# Binding a loop and its neighbouring helix on ribosomal protein uS9c

A phenylalanine in a loop marks this site on small ribosomal subunit protein uS9c from Bryopsidales. Beside it runs a helix that mixes hydrophobic and acidic side chains. All structures and effects here were computed, with each effect based on how a predicted interface was rated, and none was measured.

Target: MNIYIGRRKKSIARVKLLTQYKKASIVINNLEYEKYFQFNIYQIDTLLKPFEILNINNLPNLQIKVSGGGLSVQSKACQLAIARFLQTQNSSYRQLLKPKDLLKQDSRNKERRKYGLKKARKAPQFSKR

Starting minibinder, 63 residues: MSEKELRELIRELIEKYKREPGLSFKTPVKIRILEAMLRALPKNASKEERERYLENVRRIIAQ

Modelled complex:
């Protein structure tokens, strides 16, 4: 069983396909995805963007485990993990997903903050900010 | 707004969006969320829960 990983800032999402597809639904941390994101249309739209881009109307049954960060950041991590899953289902999907920044893993901000310890005392040691 | 009134509002919105599917490019997502809210709203929802649901309904309408 393959697991697809998406990372955004401090959030890590792990996606796998379930074989029971009669009730199309995405389950996140044991909750329906709508309930997990508290019915907030901004985060739910972010989550479903890959399906929208690919014109997929029948959502697969996905299990997602996500941790770290807030709900907004988690929705992006889930989106990235879903995009990676979809790209493996059909190679042509990569071409459609790549320009929308859906195949990118963003760990730069975390590493920058760690390297930015040189800037912890901004007043005397600020070099570029 | 009572729990019963909130359910009727959500049902009316679902029917509105289903009758006019080209009303918004987000219409399918709006319907999905509204249907999920209707499933999840408890019968004896607290005032705070009802206010949160209403806020989300407002966000959906605004999109």
């Amino acid at each position: 069983m393959n697991i697809y990983i998406g990372r955004r800032k401090k959030s890590i999402a792990r996606v796998k396909l379930l074989t029971q597809y009669k009730k199309a639904s995405i389950v996140i941390n044991n909750l329906e995805y709508e309930k997990y994101f508290q019915f907030n249309i901004y985060q739910i739209d972010t989550l479903l963007k890959p399906f929208e881009i690919l014109n997929i109307n029948n959502l697969p049954n996905l299990q997602i485990k996500v941790s770290g960060g807030g709900l907004s950041v988690q929705s992006k991590a889930c989106q990235l993990a879903i995009a990676r899953f979809l790209q493996t289902q059909n190679s042509s999907y990569r071409q459609l997903l790549k320009p929308k920044d859906l195949l990118k893993q963003d760990s730069r901000n975390k590493e920058r903050r760690k390297y930015g310890l040189k800037k912890a005392r901004k007043a005397p040691q600020f070099s570029k900010r | 707004m009572s729990e019963k009134e909130l359910r009727e509002l959500i049902r009316e919105l679902i029917e509105k969006y289903k009758r006019e599917p080209g009303l918004s490019f987000k219409t399918p997502v709006k319907i999905r969320i509204l249907e999920a809210m209707l499933r999840a709203l408890p019968k004896n929802a607290s005032k705070e829960e009802r206010e949160r649901y209403l806020e989300n309904v407002r966000r959906i309408i605004a999109q």

The binder's second and third helices initially surrounded the target's Phe39 and Ile41. Each mutant was compared with the working design, the best found up to that point.

## The target's loop and the binder's C-terminus

Y53L with N56D was predicted to be strongly deleterious. The binder's Tyr53 and Asn56 had rested against the target's Phe39, with Asn56 also hydrogen bonding to the target backbone at Gln38. Aspartate lacks asparagine's donor group, which may have mattered, but the mutant could not be placed reliably.

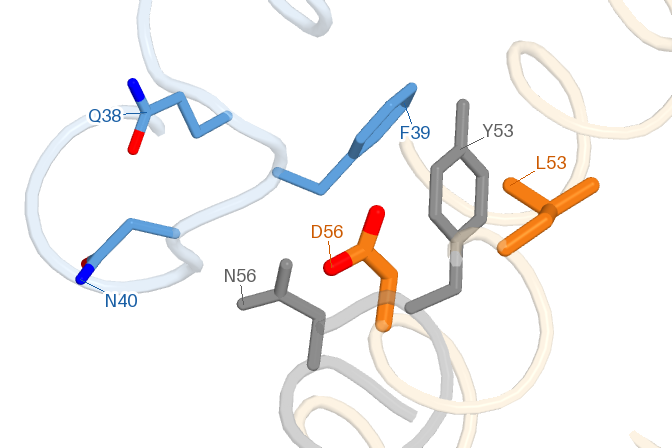
N56D and Y53L near the target's Gln38, Phe39 and Asn40, with old side chains gray, new ones orange and target residues blue. Only one of the repeated predictions is pictured each time, with dashes for its possible hydrogen bonds; the discussion ignores those that don't recur across predictions.

M37Q, A40N and Q63F together were predicted to be beneficial and entered the working design. The first two swaps loosened contact with the target's Phe39, while the new C-terminal phenylalanine lay against its Ile41 and Asp45, giving up a hydrogen bond to Tyr42. The binder shifted, losing its Lys26 salt bridge to Asp45 but bringing its Phe25 onto the target's Leu48, Phe51 and Asn57. That added hydrophobic contact may explain the gain.

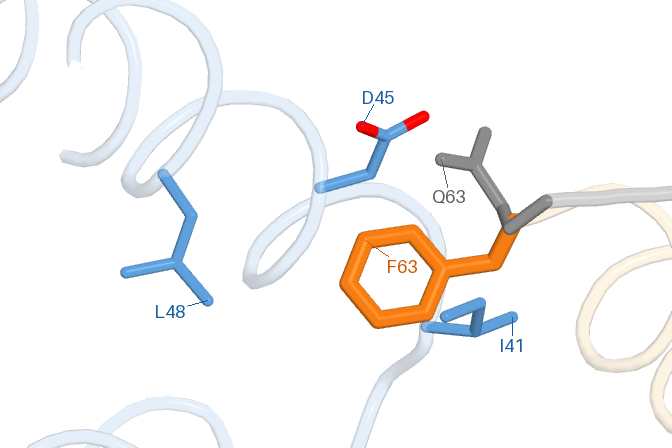
Q63F near the target's Ile41, Asp45 and Leu48, with the old binder laid onto the new pose.

## Along the target's helix

The prediction for V29I, R59K and F63Q was deleterious. The binder's Ile29 reached the target's Asp45, but Lys59 kept neither arginine's salt bridge to that residue nor its contact with Ile41 and Tyr42. Gln63 stayed beside Ile41 and Tyr42 as the binder shifted and its Phe25 left Leu48 and Phe51, undoing much of the previous rearrangement.

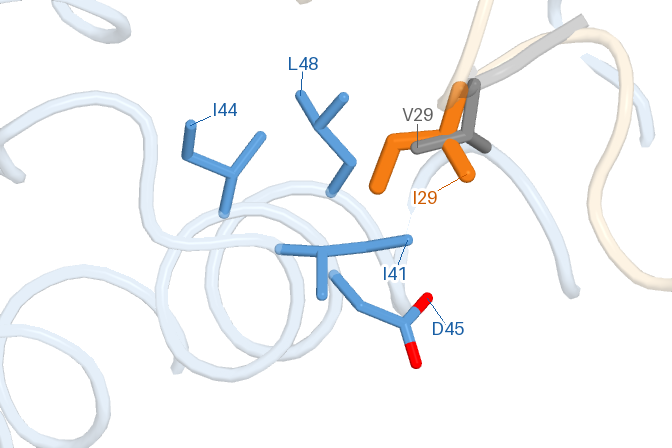
V29I near the target's Ile41, Ile44, Asp45 and Leu48, with the old binder laid onto the new pose.

Combining L23A, Q37N and R59P was predicted to be highly deleterious, and no dependable binding arrangement emerged. Of the original binder residues, only Arg59 had made substantial contact, along the target's Ile41, Tyr42 and Asp45. Proline would remove that salt bridge and could distort the third helix.

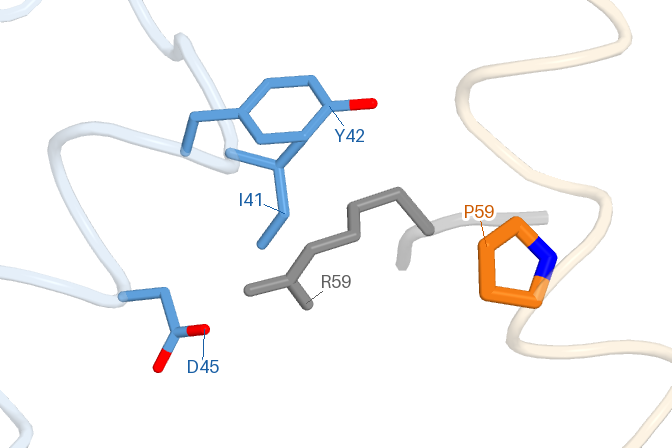
R59P near the target's Ile41, Tyr42 and Asp45, with the mutant laid onto the earlier design's pose.

K26S, R39K and F63Q made a mutant predicted to be deleterious. Serine forfeited the salt bridge from the binder's Lys26 to the target's Glu52. The binder docked differently, with its Lys39 hydrogen bonding to the target's Asn57 and its Gln63 to the backbone of Phe39. These polar contacts apparently did not make up for the old arrangement.

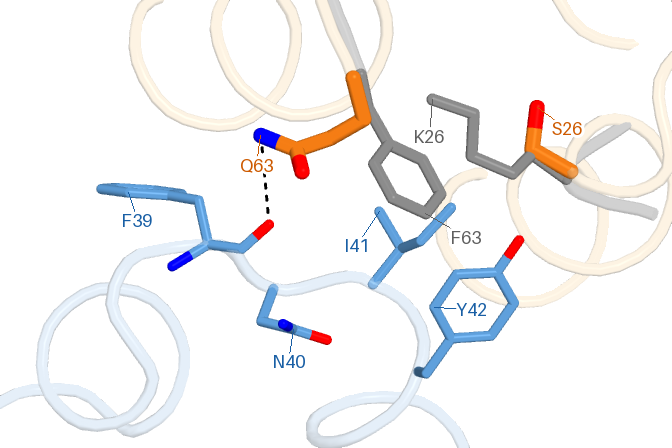
F63Q and K26S near the target's Phe39, Asn40, Ile41 and Tyr42, with the old binder laid onto the new pose.

F25W with K26E was predicted to be beneficial, and both swaps were kept. The tryptophan covered less of the target than phenylalanine had, retaining Phe51 and Glu52, and the charge reversal removed the salt bridge to Glu52. However, the binder shifted so that its Val29 met the target's Leu48, its Ala36 met Glu34 and its Gln37 met Phe39. The benefit may have come from this reseating.

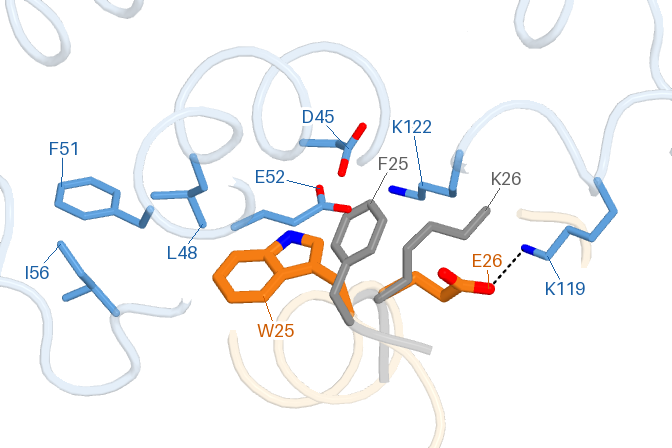
F25W and K26E near the target's Leu48, Phe51, Glu52 and Lys122, with the old binder laid onto the new pose.

## Around the target's Phe39 and Ile41

A strongly deleterious effect was predicted for R32Y with I60F. The binder's Arg32 had hydrogen bonded to the target backbone at Asn57 and leaned on Leu59, while its Ile60 touched the target's Ile41. Aromatic rings may have fitted poorly here, though the resulting complex was too uncertain to show this.

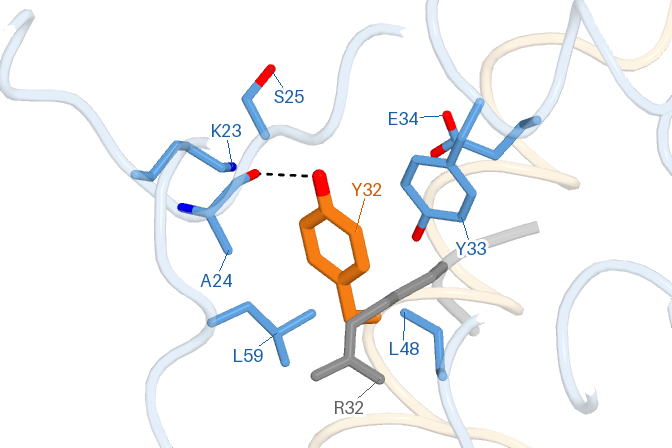
R32Y near the target's Tyr33, Glu34, Leu48 and Leu59.

K30R, N56F and I60V were also predicted to be strongly deleterious. The binder's Val60 still touched the target's Ile41, but Arg30 only grazed it. Phe56 spread across the target's Tyr33, Glu34, Phe39 and Ile44 in a different docking arrangement, without asparagine's hydrogen bond to Gln38. A larger hydrophobic contact at one position did not guarantee a better interface.

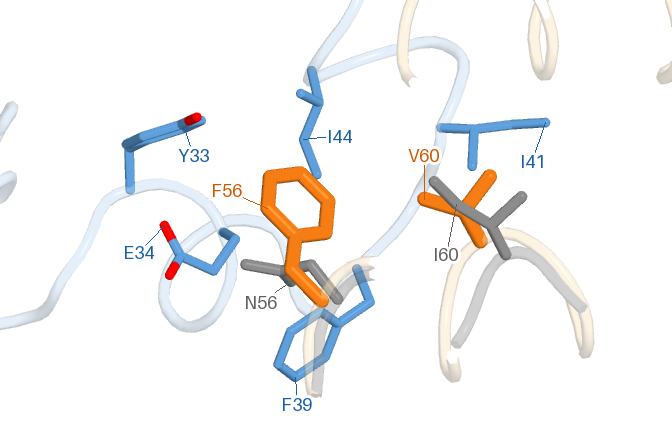
N56F and I60V near the target's Tyr33, Glu34, Phe39, Ile41 and Ile44, with the old binder laid onto the new pose.

For E26K, R32K and Y53H, the predicted effect was deleterious. The new lysines formed salt bridges to the target's Glu52 and Glu34, respectively. Yet the binder shifted, its His53 and Ile33 lost the target's Phe39, and its Val29 lost Leu48. Exposed charge pairs seemed a poor trade for that hydrophobic contact.

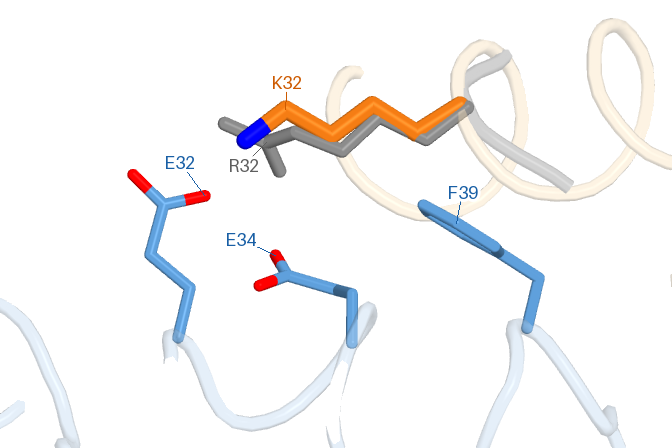
R32K near the target's Glu32, Glu34 and Phe39, with the old binder laid onto the new pose.

The mutant carrying W25Y, N56H and F63L was predicted to be severely deleterious. It altered the binder's contacts with the target's Phe51, its Gln38 backbone and its Ile41–Tyr42 patch all at once. With no trustworthy placement of the binder, the damage could not be traced to any one swap.

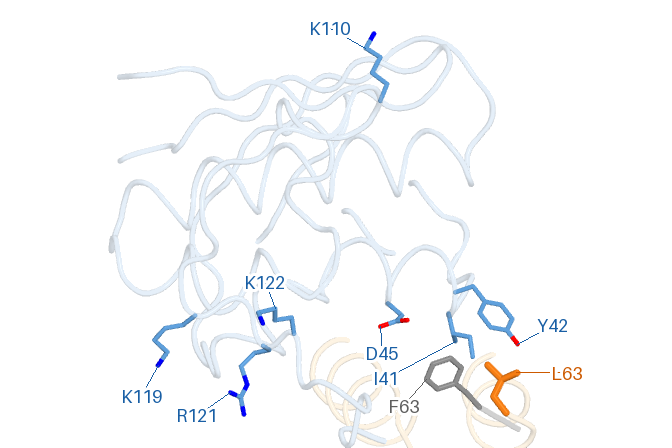
F63L near the target's Ile41, Tyr42, Asp45 and Arg121.

## The acidic edge and the hydrophobic centre

A36L, R39L and A62L were predicted to be markedly deleterious. The binder's Ala36 had fitted against the target's Glu34 and Phe39, whereas leucine kept only Glu34. Replacing the binder's Arg39 removed salt bridges to the target's Glu32 and Glu34, and Leu62 merely brushed Tyr42. Hydrophobic bulk appeared ill suited to this acidic edge, even though the binder's Arg32 took over pairing with Glu34.

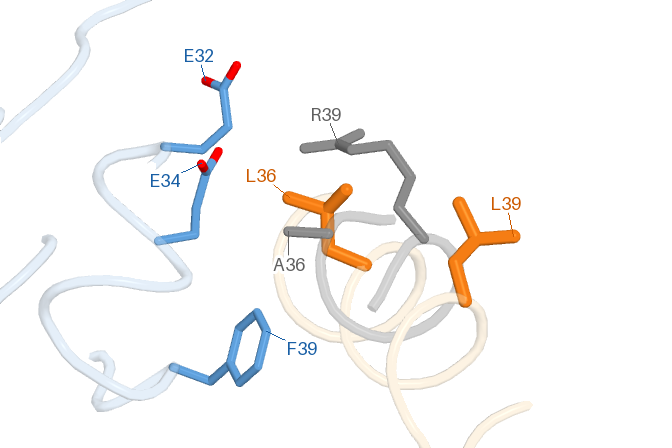
A36L and R39L near the target's Glu32, Glu34 and Phe39.

I33M, Q37L and Y53L likewise gave a strongly deleterious prediction. The binder's Met33 kept isoleucine's contacts with the target's Phe39, Ile41 and Ile44, and Leu37 stayed against Phe39. However, Leu53 no longer reached that ring, the binder's Asn56 lost its hydrogen bond to Gln38, and its Val29 left Leu48 for Ile41. A looser hold on the loop is a plausible cause.

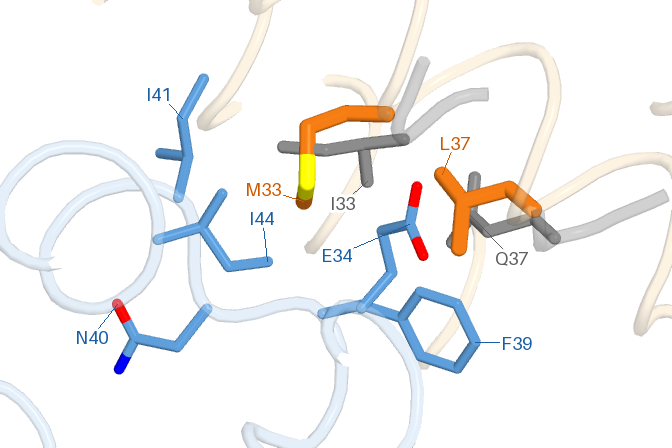
I33M and Q37L near the target's Glu34, Phe39, Asn40, Ile41 and Ile44.

## The groove beside the target's Leu48

W25F, V29M and R59M were predicted to be beneficial and were carried forward. The binder's restored Phe25 added the target's Leu48 to its contacts with Phe51 and Glu52. Where valine had reached only Leu48, Met29 also lay along Ile41, Ile44 and Asp45. Met59 settled against Tyr42, replacing an arginine that by then hardly touched the target. Fuller coverage of the helix probably outweighed the loss of the binder's Arg39 salt bridge to Glu34.

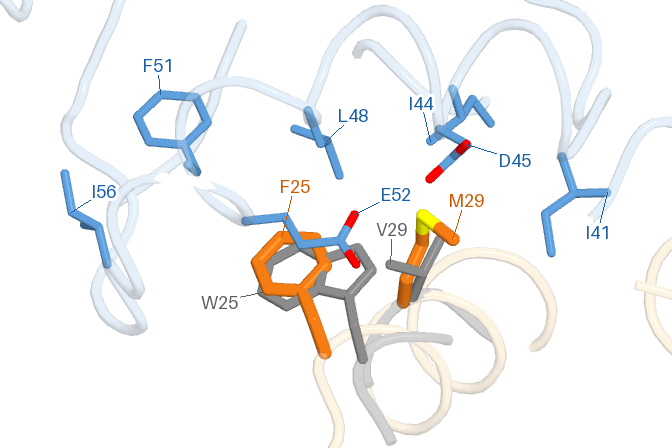
W25F and V29M near the target's Ile41, Ile44, Asp45, Leu48, Phe51 and Glu52.

F25L, Q37G and F63Y were predicted to be strongly deleterious. The binder's Leu25 lost the target's Leu48 and Phe51, and Gly37 scarcely reached Phe39; glycine also tends to destabilize helices. Tyr63 preserved phenylalanine's contacts and added a hydrogen bond to the target's Asp45, so the smaller side chains were the likelier problem.

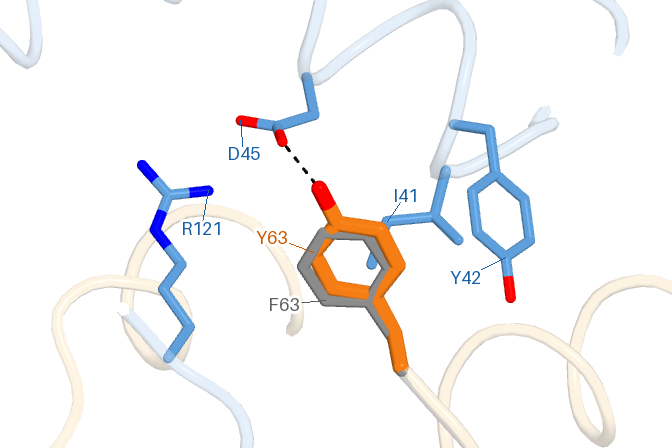
F63Y near the target's Ile41, Tyr42, Asp45 and Arg121, with the old binder laid onto the new pose.

## The close approach to the target's Glu34

Pairing A36I with F63E brought a sharply deleterious prediction. The binder docked in another orientation, its Ile36 meeting the target's Leu48 and Leu59 instead of Glu34 and Phe39. Glu63 lost nearly all of phenylalanine's contacts. Crowding at binder position 36 and repulsion between Glu63 and the target's Asp45 could each have contributed.

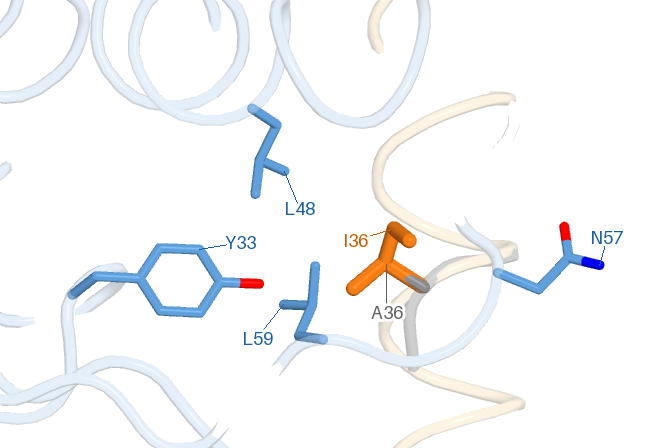
A36I near the target's Tyr33, Leu48, Asn57 and Leu59, with the old binder laid onto the new pose.

I33V, A36L and R39L were predicted to be strongly deleterious. The binder's Val33 and Leu36 retained their predecessors' partners, but Leu39 gave up the salt bridge to the target's Glu32. Farther along, the binder's Phe25 lost Leu48 and Phe51, and its Met29 lost Leu48. Extra bulk at position 36 may have levered the helix away.

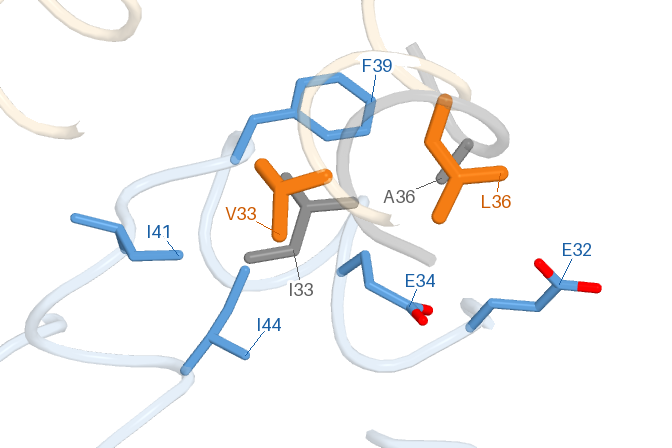
I33V and A36L near the target's Glu32, Glu34, Phe39, Ile41 and Ile44.

## What the target wants from a binder

The best design carried K26E, V29M, M37Q, A40N, R59M and Q63F. It had a confidently modelled interface and was predicted to be far better than the start.

Final design: MSEKELRELIRELIEKYKREPGLSFETPMKIRILEAQLRNLPKNASKEERERYLENVRMIIAF

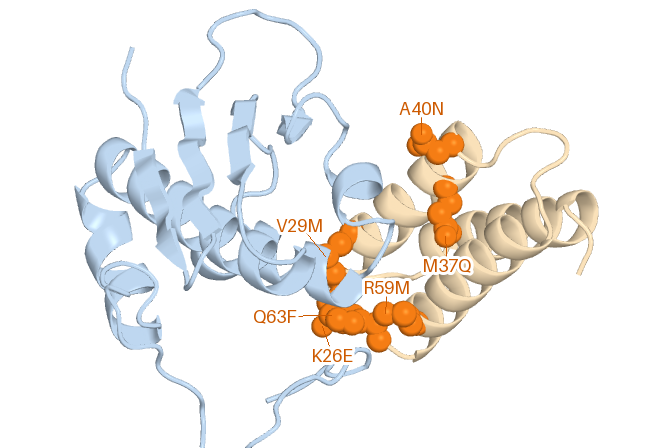
The final complex, with the target pale blue, the binder pale orange and side chains that differ from the start as orange spheres.

Because swaps came in groups, preferences at single positions remain inferences. The predictions favor continuous hydrophobic cover along the target's helix: a large aromatic at binder position 25 against Leu48 and Phe51, a long, flexible Met29 reaching from Ile41 to Leu48, and Met59, Ile60 and Phe63 over Ile41 and Tyr42.

Around the target's Phe39, they favor the binder's hydrophobic Ile33, small Ala36 and aromatic Tyr53, with Asn56 hydrogen bonding to the loop backbone. Polar side chains suit the rim, where the binder's Arg39 paired with the target's Glu32, its Asn40 hydrogen bonded to Glu32 and Lys35, and its Arg32 to Tyr33.

The predictions argue against bulk at binder position 36, leucine at 39, replacement of Tyr53, Asn56 or Phe63, and proline or glycine within the contacting helices. They also discourage adding salt bridges or hydrogen bonds at the expense of hydrophobic contact with the target's Phe39, Leu48 and Phe51.